# Mutating a minibinder against an archaeal YhcG N-terminal domain protein

The target was an archaeal protein containing a YhcG N-terminal domain, and the sequence used may represent just one domain of it.

Target sequence: MNKQLLEDLHFILDEVEAKIGNKIEKILVEMYWQIGYCLREYPKEEITVIIKELSILLNVEEKILLDSYYFYKEYPLKKKIGRIGA

The site was mostly helical. A stretch from V16 to E41 presented hydrophobic residues such as I24, I27, M31 and I35 among polar ones such as E25, Y32 and Q34. Beyond the loop at Y42 lay a further hydrophobic patch of I50, L54, L57 and L58. The 93-residue binder met this surface with its N-terminal region and its third and fourth helices.

Starting binder: MFKFIKKFEELLEKLKNPKDLKEFKKKVVKEIEDIEDPELREEIKEFFEEVIDVLIEGMEIGVISKDKVKYMVKLLLIRIEFLIELFEKKKKQ

This is the structural model for those sequences.
């Protein structure tokens, strides 16, 4: 019986899953910031049009794209976002 | 507008497993290699491959659903499109 080996393997797999999950969440936050930052580079009149076009093109809810814009506005400093996304 | 994203519109809806995502990665990298500016090309390739590889690994070990993978890939392509657009704007104006 290798209960210890099975427990060790289970623990290792849990650690790998947590590590990958954390990377995924960090990447998601970073992408939100980058999208919001890029939308800031466009005139306000264009932002609504761009969000609608992307929503239709990619079948992504406008709310999600708009939320990325407001996320950038709340956290405009790159150093701050880098710590969160890293 | 959105010329880069439009190349992958149909493939995006078909990403169901790690094999599909690996094939998708190859197709997108081919398009990234066509970017003329070497600094922009390398920057886009680096973060694209990093994100895609994490998503492939996540699918393989079962920590991310195919629907969340599709969602994150869509965000990734949006980020790439904006980088290309902003670079082209600075270059011209």
């Amino acid at each position: 019986m290798n209960k210890q080996l099975l427990e060790d393997l289970h623990f290792i797999l849990d650690e790998v899953e947590a590590k990958i999950g954390n990377k995924i969440e960090k990447i998601l936050v970073e992408m939100y910031w980058q999208i919001g930052y890029c939308l800031r580079e466009y005139p306000k009149e264009e932002i609504t049009v761009i969000i609608k076009e992307l929503s239709i093109l990619l079948n992504v809810e406008e709310k999600i794209l708009l939320d990325s814009y407001y996320f950038y506005k709340e956290y405009p400093l790159k150093k701050k976002i880098g710590r969160i996304g890293a | 507008m959105f010329k880069f994203i439009k190349k992958f519109e149909e493939l995006l809806e078909k990403l169901k497993n790690p094999k599909d995502l690996k094939e998708f990665k190859k197709k997108v990298v081919k398009e990234i290699e066509d970017i003329e500016d070497p600094e922009l090309r390398e920057e886009i390739k680096e973060f694209f491959e990093e994100v895609i590889d994490v998503l492939i690994e996540g699918m393989e070990i079962g920590v991310i659903s195919k629907d969340k993978v599709k969602y994150m890939v869509k965000l990734l392509l949006i980020r790439i499109e904006f980088l290309i657009e902003l670079f082209e704007k600075k270059k011209k104006q």

Every structure and outcome here came from computational prediction, with no assay behind it. Each candidate was compared with the parent sequence, meaning the best design up to that point, and all mutations were in the binder.

## F to K at position 2

In the binder's N-terminal loop, F2 rested against target E53, L54 and L57. With lysine there, predicted binding was far weaker, and the candidate was dropped. No reliable pose emerged, so new contacts could not be read. Probably a charged, flexible chain could not replace a ring covering the target's leucines.

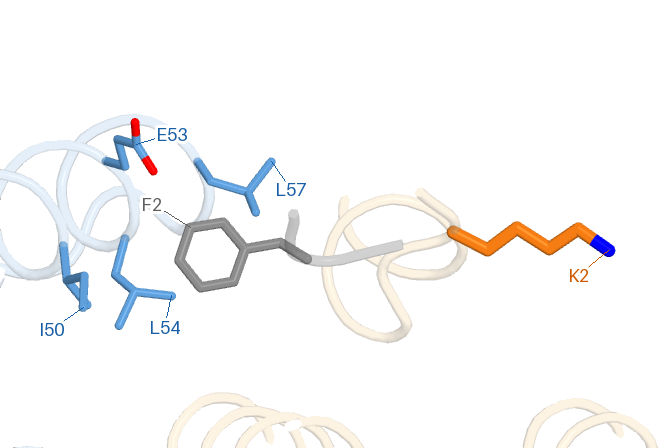
F to K at position 2, overlaid on the parent's pose near target I50, E53, L54 and L57, with the old side chain gray, the new one orange and target residues blue. The close-ups each come from a single predicted structure, whose polar contacts are dashed; the text goes by what most predictions agree on, which may be fewer bonds.

## L to R at position 86 and K to R at position 89

Late in helix 4, L86 lay against target C38 and E41, while K89 only grazed target Y42. The candidate with both arginines ranked higher and became the parent sequence. Each formed a salt bridge with target E41, and R89 also hydrogen-bonded to Y42. Positive charge plausibly suited this acidic edge, although neither mutation could be credited alone.

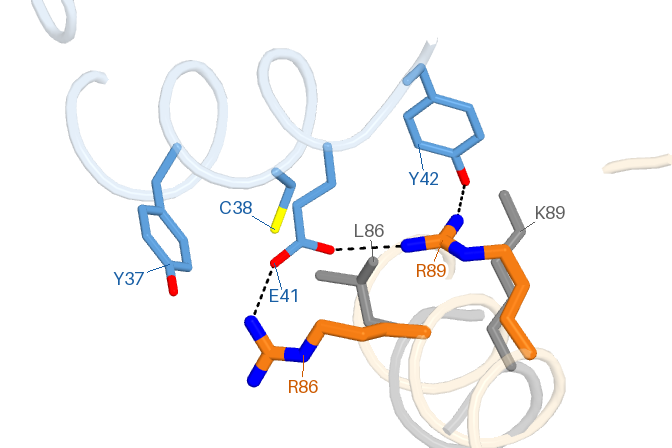
Arginines at positions 86 and 89 beside target Y37, C38, E41 and Y42.

## R to W at position 89

Tryptophan replaced R89, the partner of target E41 and Y42. The predicted effect was negative, so arginine stayed. W89 found no lasting target contact, and binder R86 now sat near the like-charged target R40. Losing the salt bridge and hydrogen bond was the likely cost.

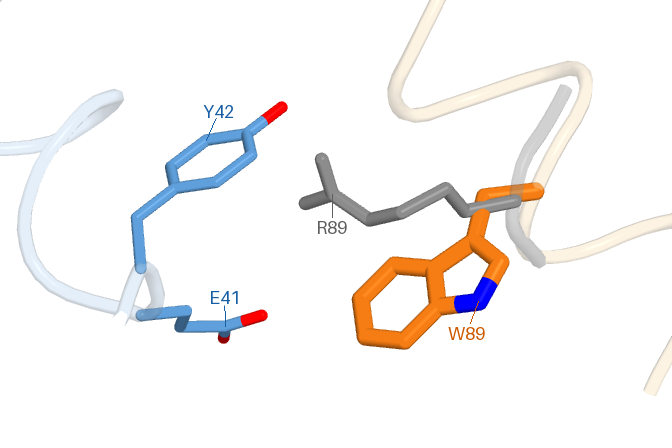
R to W at position 89, with target E41 and Y42.

## F to L at position 82

F82, on helix 4, was nestled against target C38, L39 and I50. Leucine was predicted to strengthen binding and was carried forward. L82 kept C38 and L39, while binder L83 reached C38 and R89 settled against target Y42. The gain came despite R86 losing its salt bridge to target E41. A smaller hydrophobic side chain may have let the helix sit more comfortably.

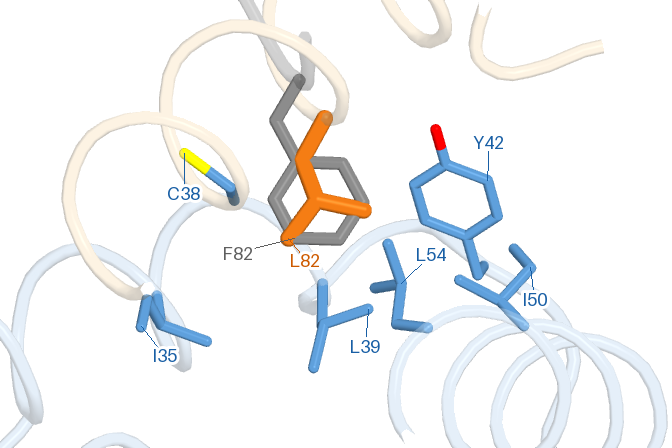
F to L at position 82 among target I35, C38, L39, Y42, I50 and L54.

## E to D at position 46 and E to Y at position 50

On helix 3, binder E46 had no regular target partner, and E50 just brushed target R83. Mutating both left the ranking essentially unchanged, and the parent sequence stood. D46 remained out of contact, while Y50 leaned on target I27 and I84. That added contact brought no evident benefit.

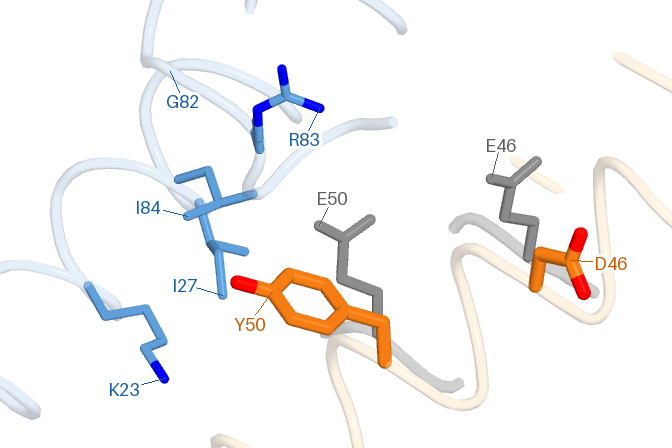
E to D at position 46 and E to Y at position 50, with target K23, I27, R83 and I84.

## M to F at position 1 and R to L at position 79

Binder M1 had no persistent contact in this parent sequence, whereas R79, on helix 4, lay along target Q34 and hydrogen-bonded to it. The double mutant had lower predicted affinity and was set aside. F1 skimmed target E53, and L79 touched M31, Q34 and I35 without the hydrogen bond. That loss was a plausible cause, but this candidate could not separate the mutations.

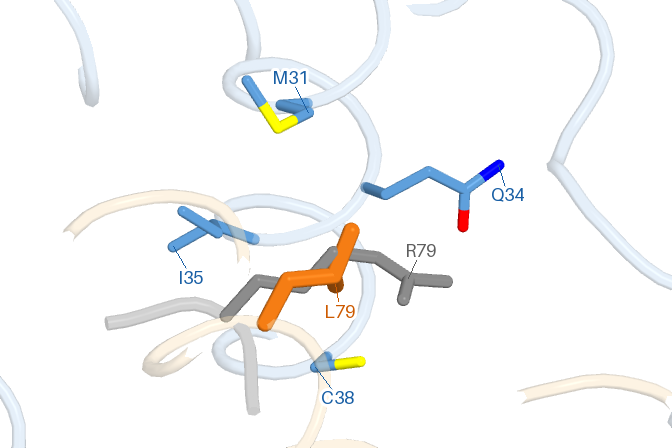
R to L at position 79, with target M31, Q34, I35 and C38.

## E to L at position 50 and L to M at position 82

Binder E50 had only a glancing contact with target R83, while L82 sat against target C38 and L39. The candidate ranked lower and was not kept. L50 scarcely reached target I27, and M82 retained leucine's partners and added Y42. Methionine may have fitted less well, though either mutation could have been responsible.

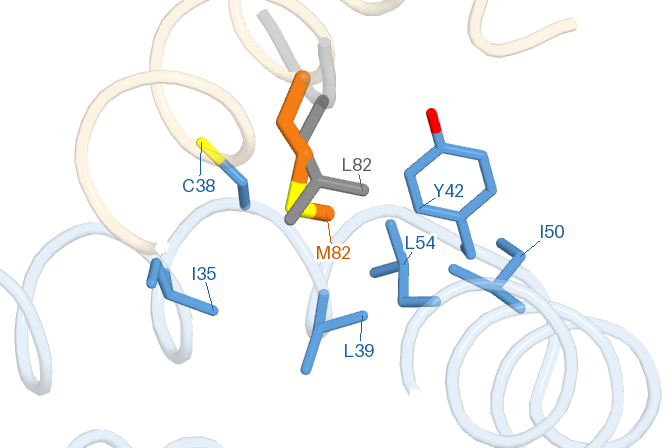
L to M at position 82, surrounded by target I35, C38, L39, Y42, I50 and L54.

## L to Y at position 82

Here tyrosine took the place of L82 against target C38 and L39. Predicted affinity fell sharply, and leucine was retained. The complex could not be modelled with confidence. Since phenylalanine had been accommodated, the extra hydroxyl may have crowded the pocket or been buried without a partner.

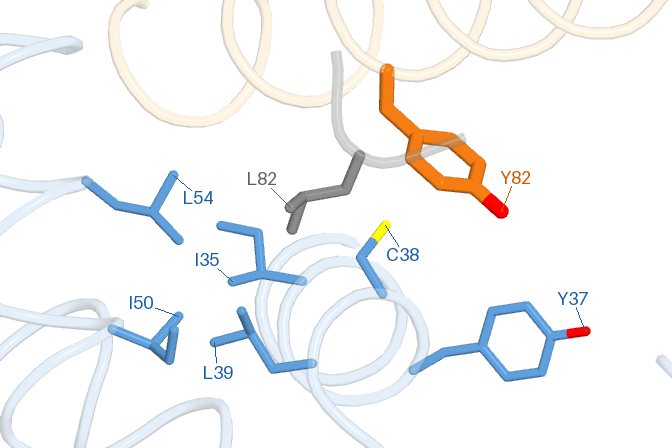
L to Y at position 82, with target I35, C38, L39, I50 and L54.

## E to G at position 46

Binder E46, which made no consistent target contact, became glycine. The predicted effect was neutral, leaving the parent sequence in place. G46 likewise made none. Glycine often destabilizes helices, but no penalty showed here.

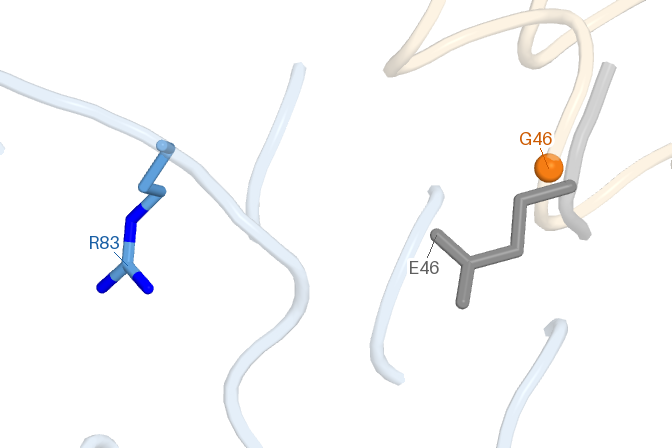
E to G at position 46, with target R83.

## Y to V at position 71

Y71, on helix 4, touched target Y32 and I64 and formed a hydrogen bond with Y32. Valine was predicted to weaken binding and was rejected. V71 lost Y32 and hardly reached I64. It was probably too short to span the gap, and it had no hydroxyl to offer.

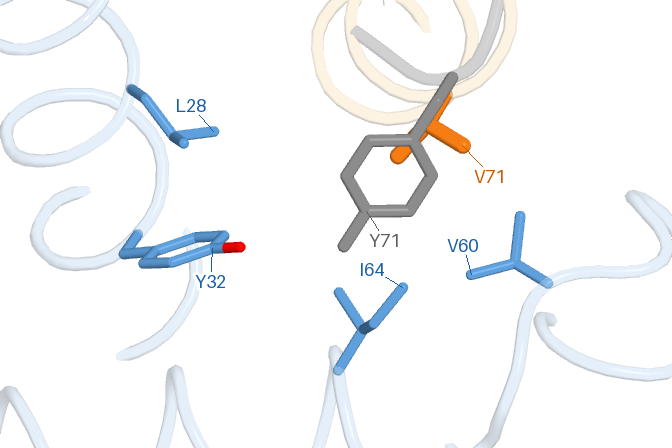
Y to V at position 71, near target L28, Y32, V60 and I64.

## E to S at position 81

E81 lay on helix 4 with no steady hold on the target. With serine, the candidate ranked higher and became the parent sequence. S81 had no target partner either, but binder L82 gained target L54, R86 gained Y42 and V51 gained M31. An indirect adjustment of the helices was possible, though the mutated residue's own contacts did not explain the result.

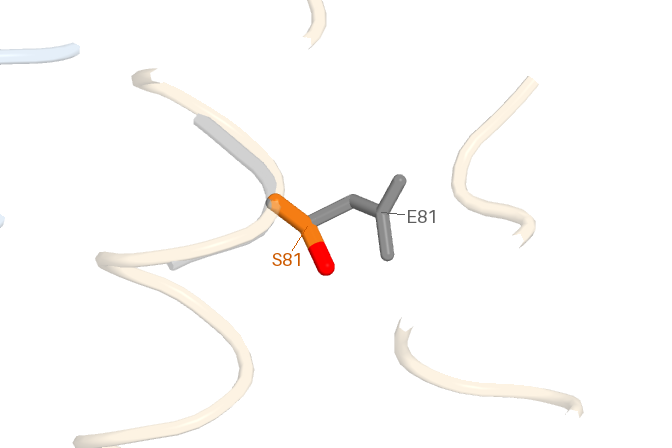
E to S at position 81, with no target residue near enough to be drawn.

## K to R at position 6 and D to K at position 67

Binder K6, on helix 1, rested on target L57, and D67, on helix 4, had no regular partner. Predicted binding was about the same, so neither mutation was kept. R6 still touched L57, and K67 stayed unengaged. The charge reversal apparently had little to act on.

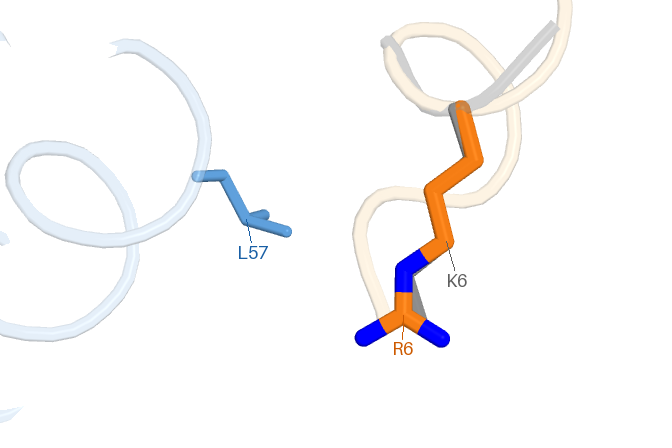
K to R at position 6, beside target L57.

## F to W at position 47 and I to L at position 64

F47, on helix 3, covered target E30, M31 and Q34, while the binder's loop residue I64 met target I24. The candidate ranked level with the parent sequence and was not adopted. W47 kept E30 and M31, and L64 kept I24. These conservative swaps seemed to preserve enough of the hydrophobic contact.

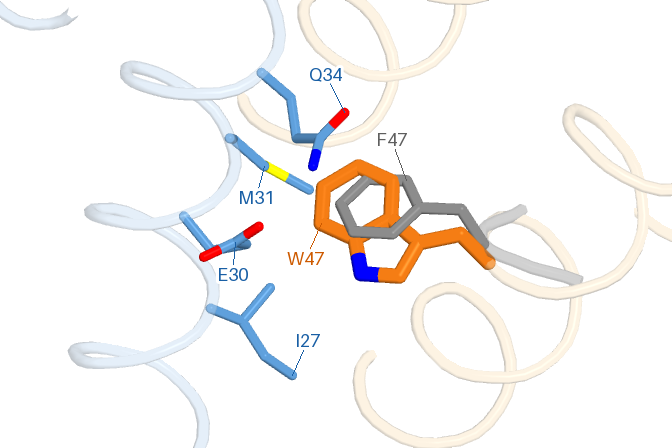
F to W at position 47, with target I27, E30, M31 and Q34.

## I to A at position 5

I5, on helix 1, lay across target L57 and L58. Trimming it to alanine left predicted affinity little changed, and isoleucine stayed. A5 only grazed those leucines, but binder L77 picked up target L58 and I78 picked up V60, perhaps compensating.

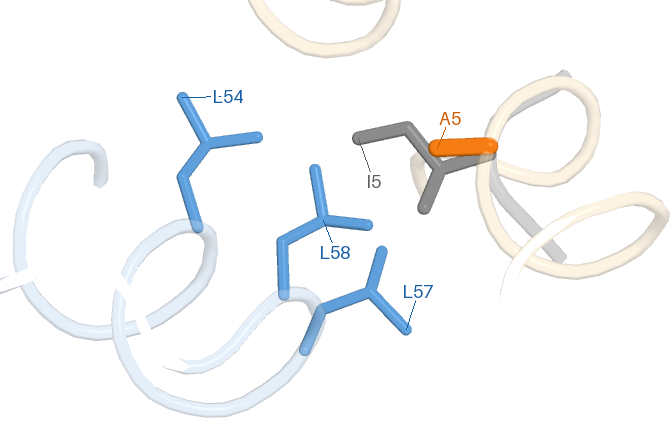
I to A at position 5, near target L54, L57 and L58.

## R to L at position 79

This time R79, hydrogen-bonded to target Q34, was mutated alone. The candidate ranked lower, and arginine remained. L79 again touched target M31, Q34 and I35, while the hydrogen bond from binder Y71 to target Y32 also disappeared. Extra hydrophobic contact apparently could not repay the lost polar interactions, and this mutation may have accounted for the earlier double mutant's decline.

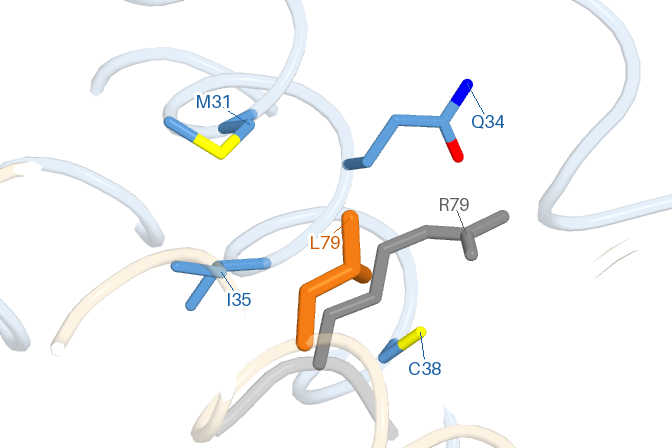
Leucine in place of R79, beside target M31, Q34, I35 and C38.

## V to A at position 54 and Y to W at position 71

V54, on helix 3, touched target K23 and I27, and Y71 held target Y32 and I64. Together the mutations gave weaker predicted binding and were discarded. A54 kept only K23, and W71 only I64. As with valine at position 71, the bond to Y32 was gone, but the lost I27 contact could also have mattered.

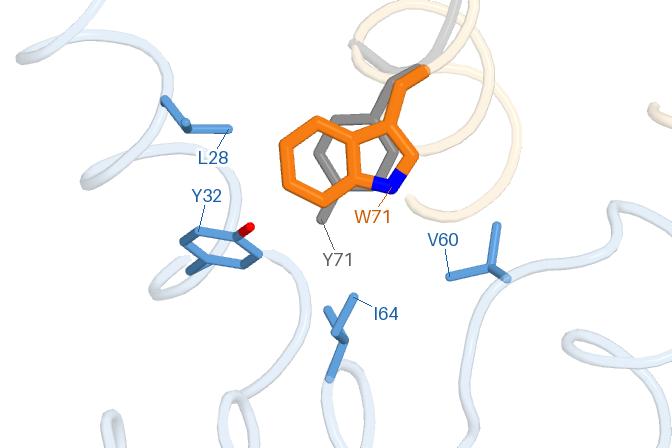
Y to W at position 71, with target L28, Y32, V60 and I64.

## K to R at position 6

K6, lying on target L57, now became arginine by itself. The ranking held roughly steady, so lysine stayed. R6 made only light contact with L57, suggesting that little depended on which basic residue sat here.

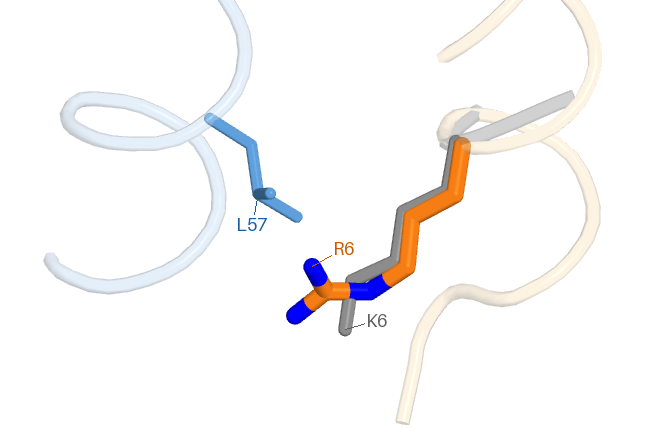
Arginine replacing K6, next to target L57.

## L to M at position 82

By now L82 contacted target C38, L39, Y42 and L54, with a backbone hydrogen bond to Y42. Methionine alone had a strongly negative predicted effect and was not retained. M82 lost L54 and the hydrogen bond, and binder I78 lost target L65. Branched leucine probably seated the helix better than flexible methionine, consistent with the earlier candidate carrying M82.

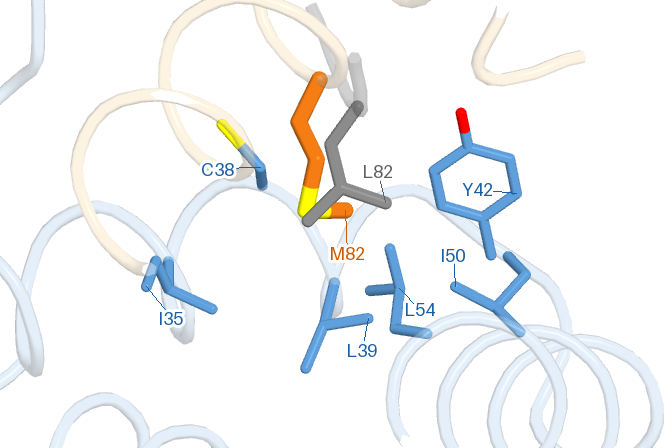
The single L to M mutation at position 82, among target I35, C38, L39, Y42, I50 and L54.

## K to F at position 68

K68, early in helix 4, formed a salt bridge with target E25. Predicted affinity was lower with phenylalanine, so lysine was kept. F68 merely brushed target I24 and L28, seemingly a poor exchange for the charge pair.

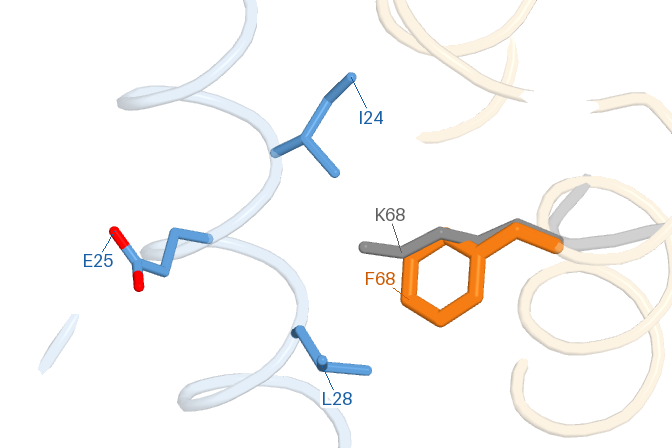
K to F at position 68, with target I24, E25 and L28.

## The resulting design

The best design carried E to S at position 81, F to L at position 82, L to R at position 86 and K to R at position 89. It ranked far higher than the starting binder, and its interface was predicted with confidence.

Final binder: MFKFIKKFEELLEKLKNPKDLKEFKKKVVKEIEDIEDPELREEIKEFFEEVIDVLIEGMEIGVISKDKVKYMVKLLLIRISLLIERFERKKKQ

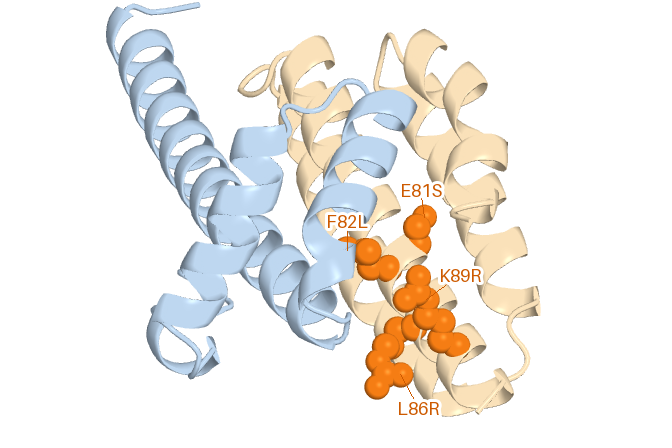
The whole final complex, with the target pale blue, the binder pale orange and the side chains that differ from the start as orange spheres.

## What this target wants from a binder

The predictions favored hydrophobic anchors of the appropriate shape. At binder position 82, against target C38, L39, Y42 and L54, leucine did better than phenylalanine, methionine or tyrosine. At position 2, phenylalanine on the target's I50, L54 and L57 patch was far preferable to lysine. Binder M72, L75, L76 and I78 filled the middle of the modelled interface, although they were never mutated.

Around that core, the predictions favored specific polar partners: binder K68 for target E25, Y71 for Y32 and R79 for Q34. Arginines at positions 86 and 89 suited the edge by target E41 and Y42, with R89 ultimately bridging to target E46. Serine was preferred to glutamate at position 81 for unclear reasons, while the mutations tried at positions 5, 6, 46, 47, 64 and 67 made little difference.

The moves to avoid, on these predictions, were putting lysine on the leucine patch at position 2, departing from leucine at position 82, and trading the salt bridges or hydrogen bonds at positions 68, 71, 79 and 89 for hydrophobic side chains.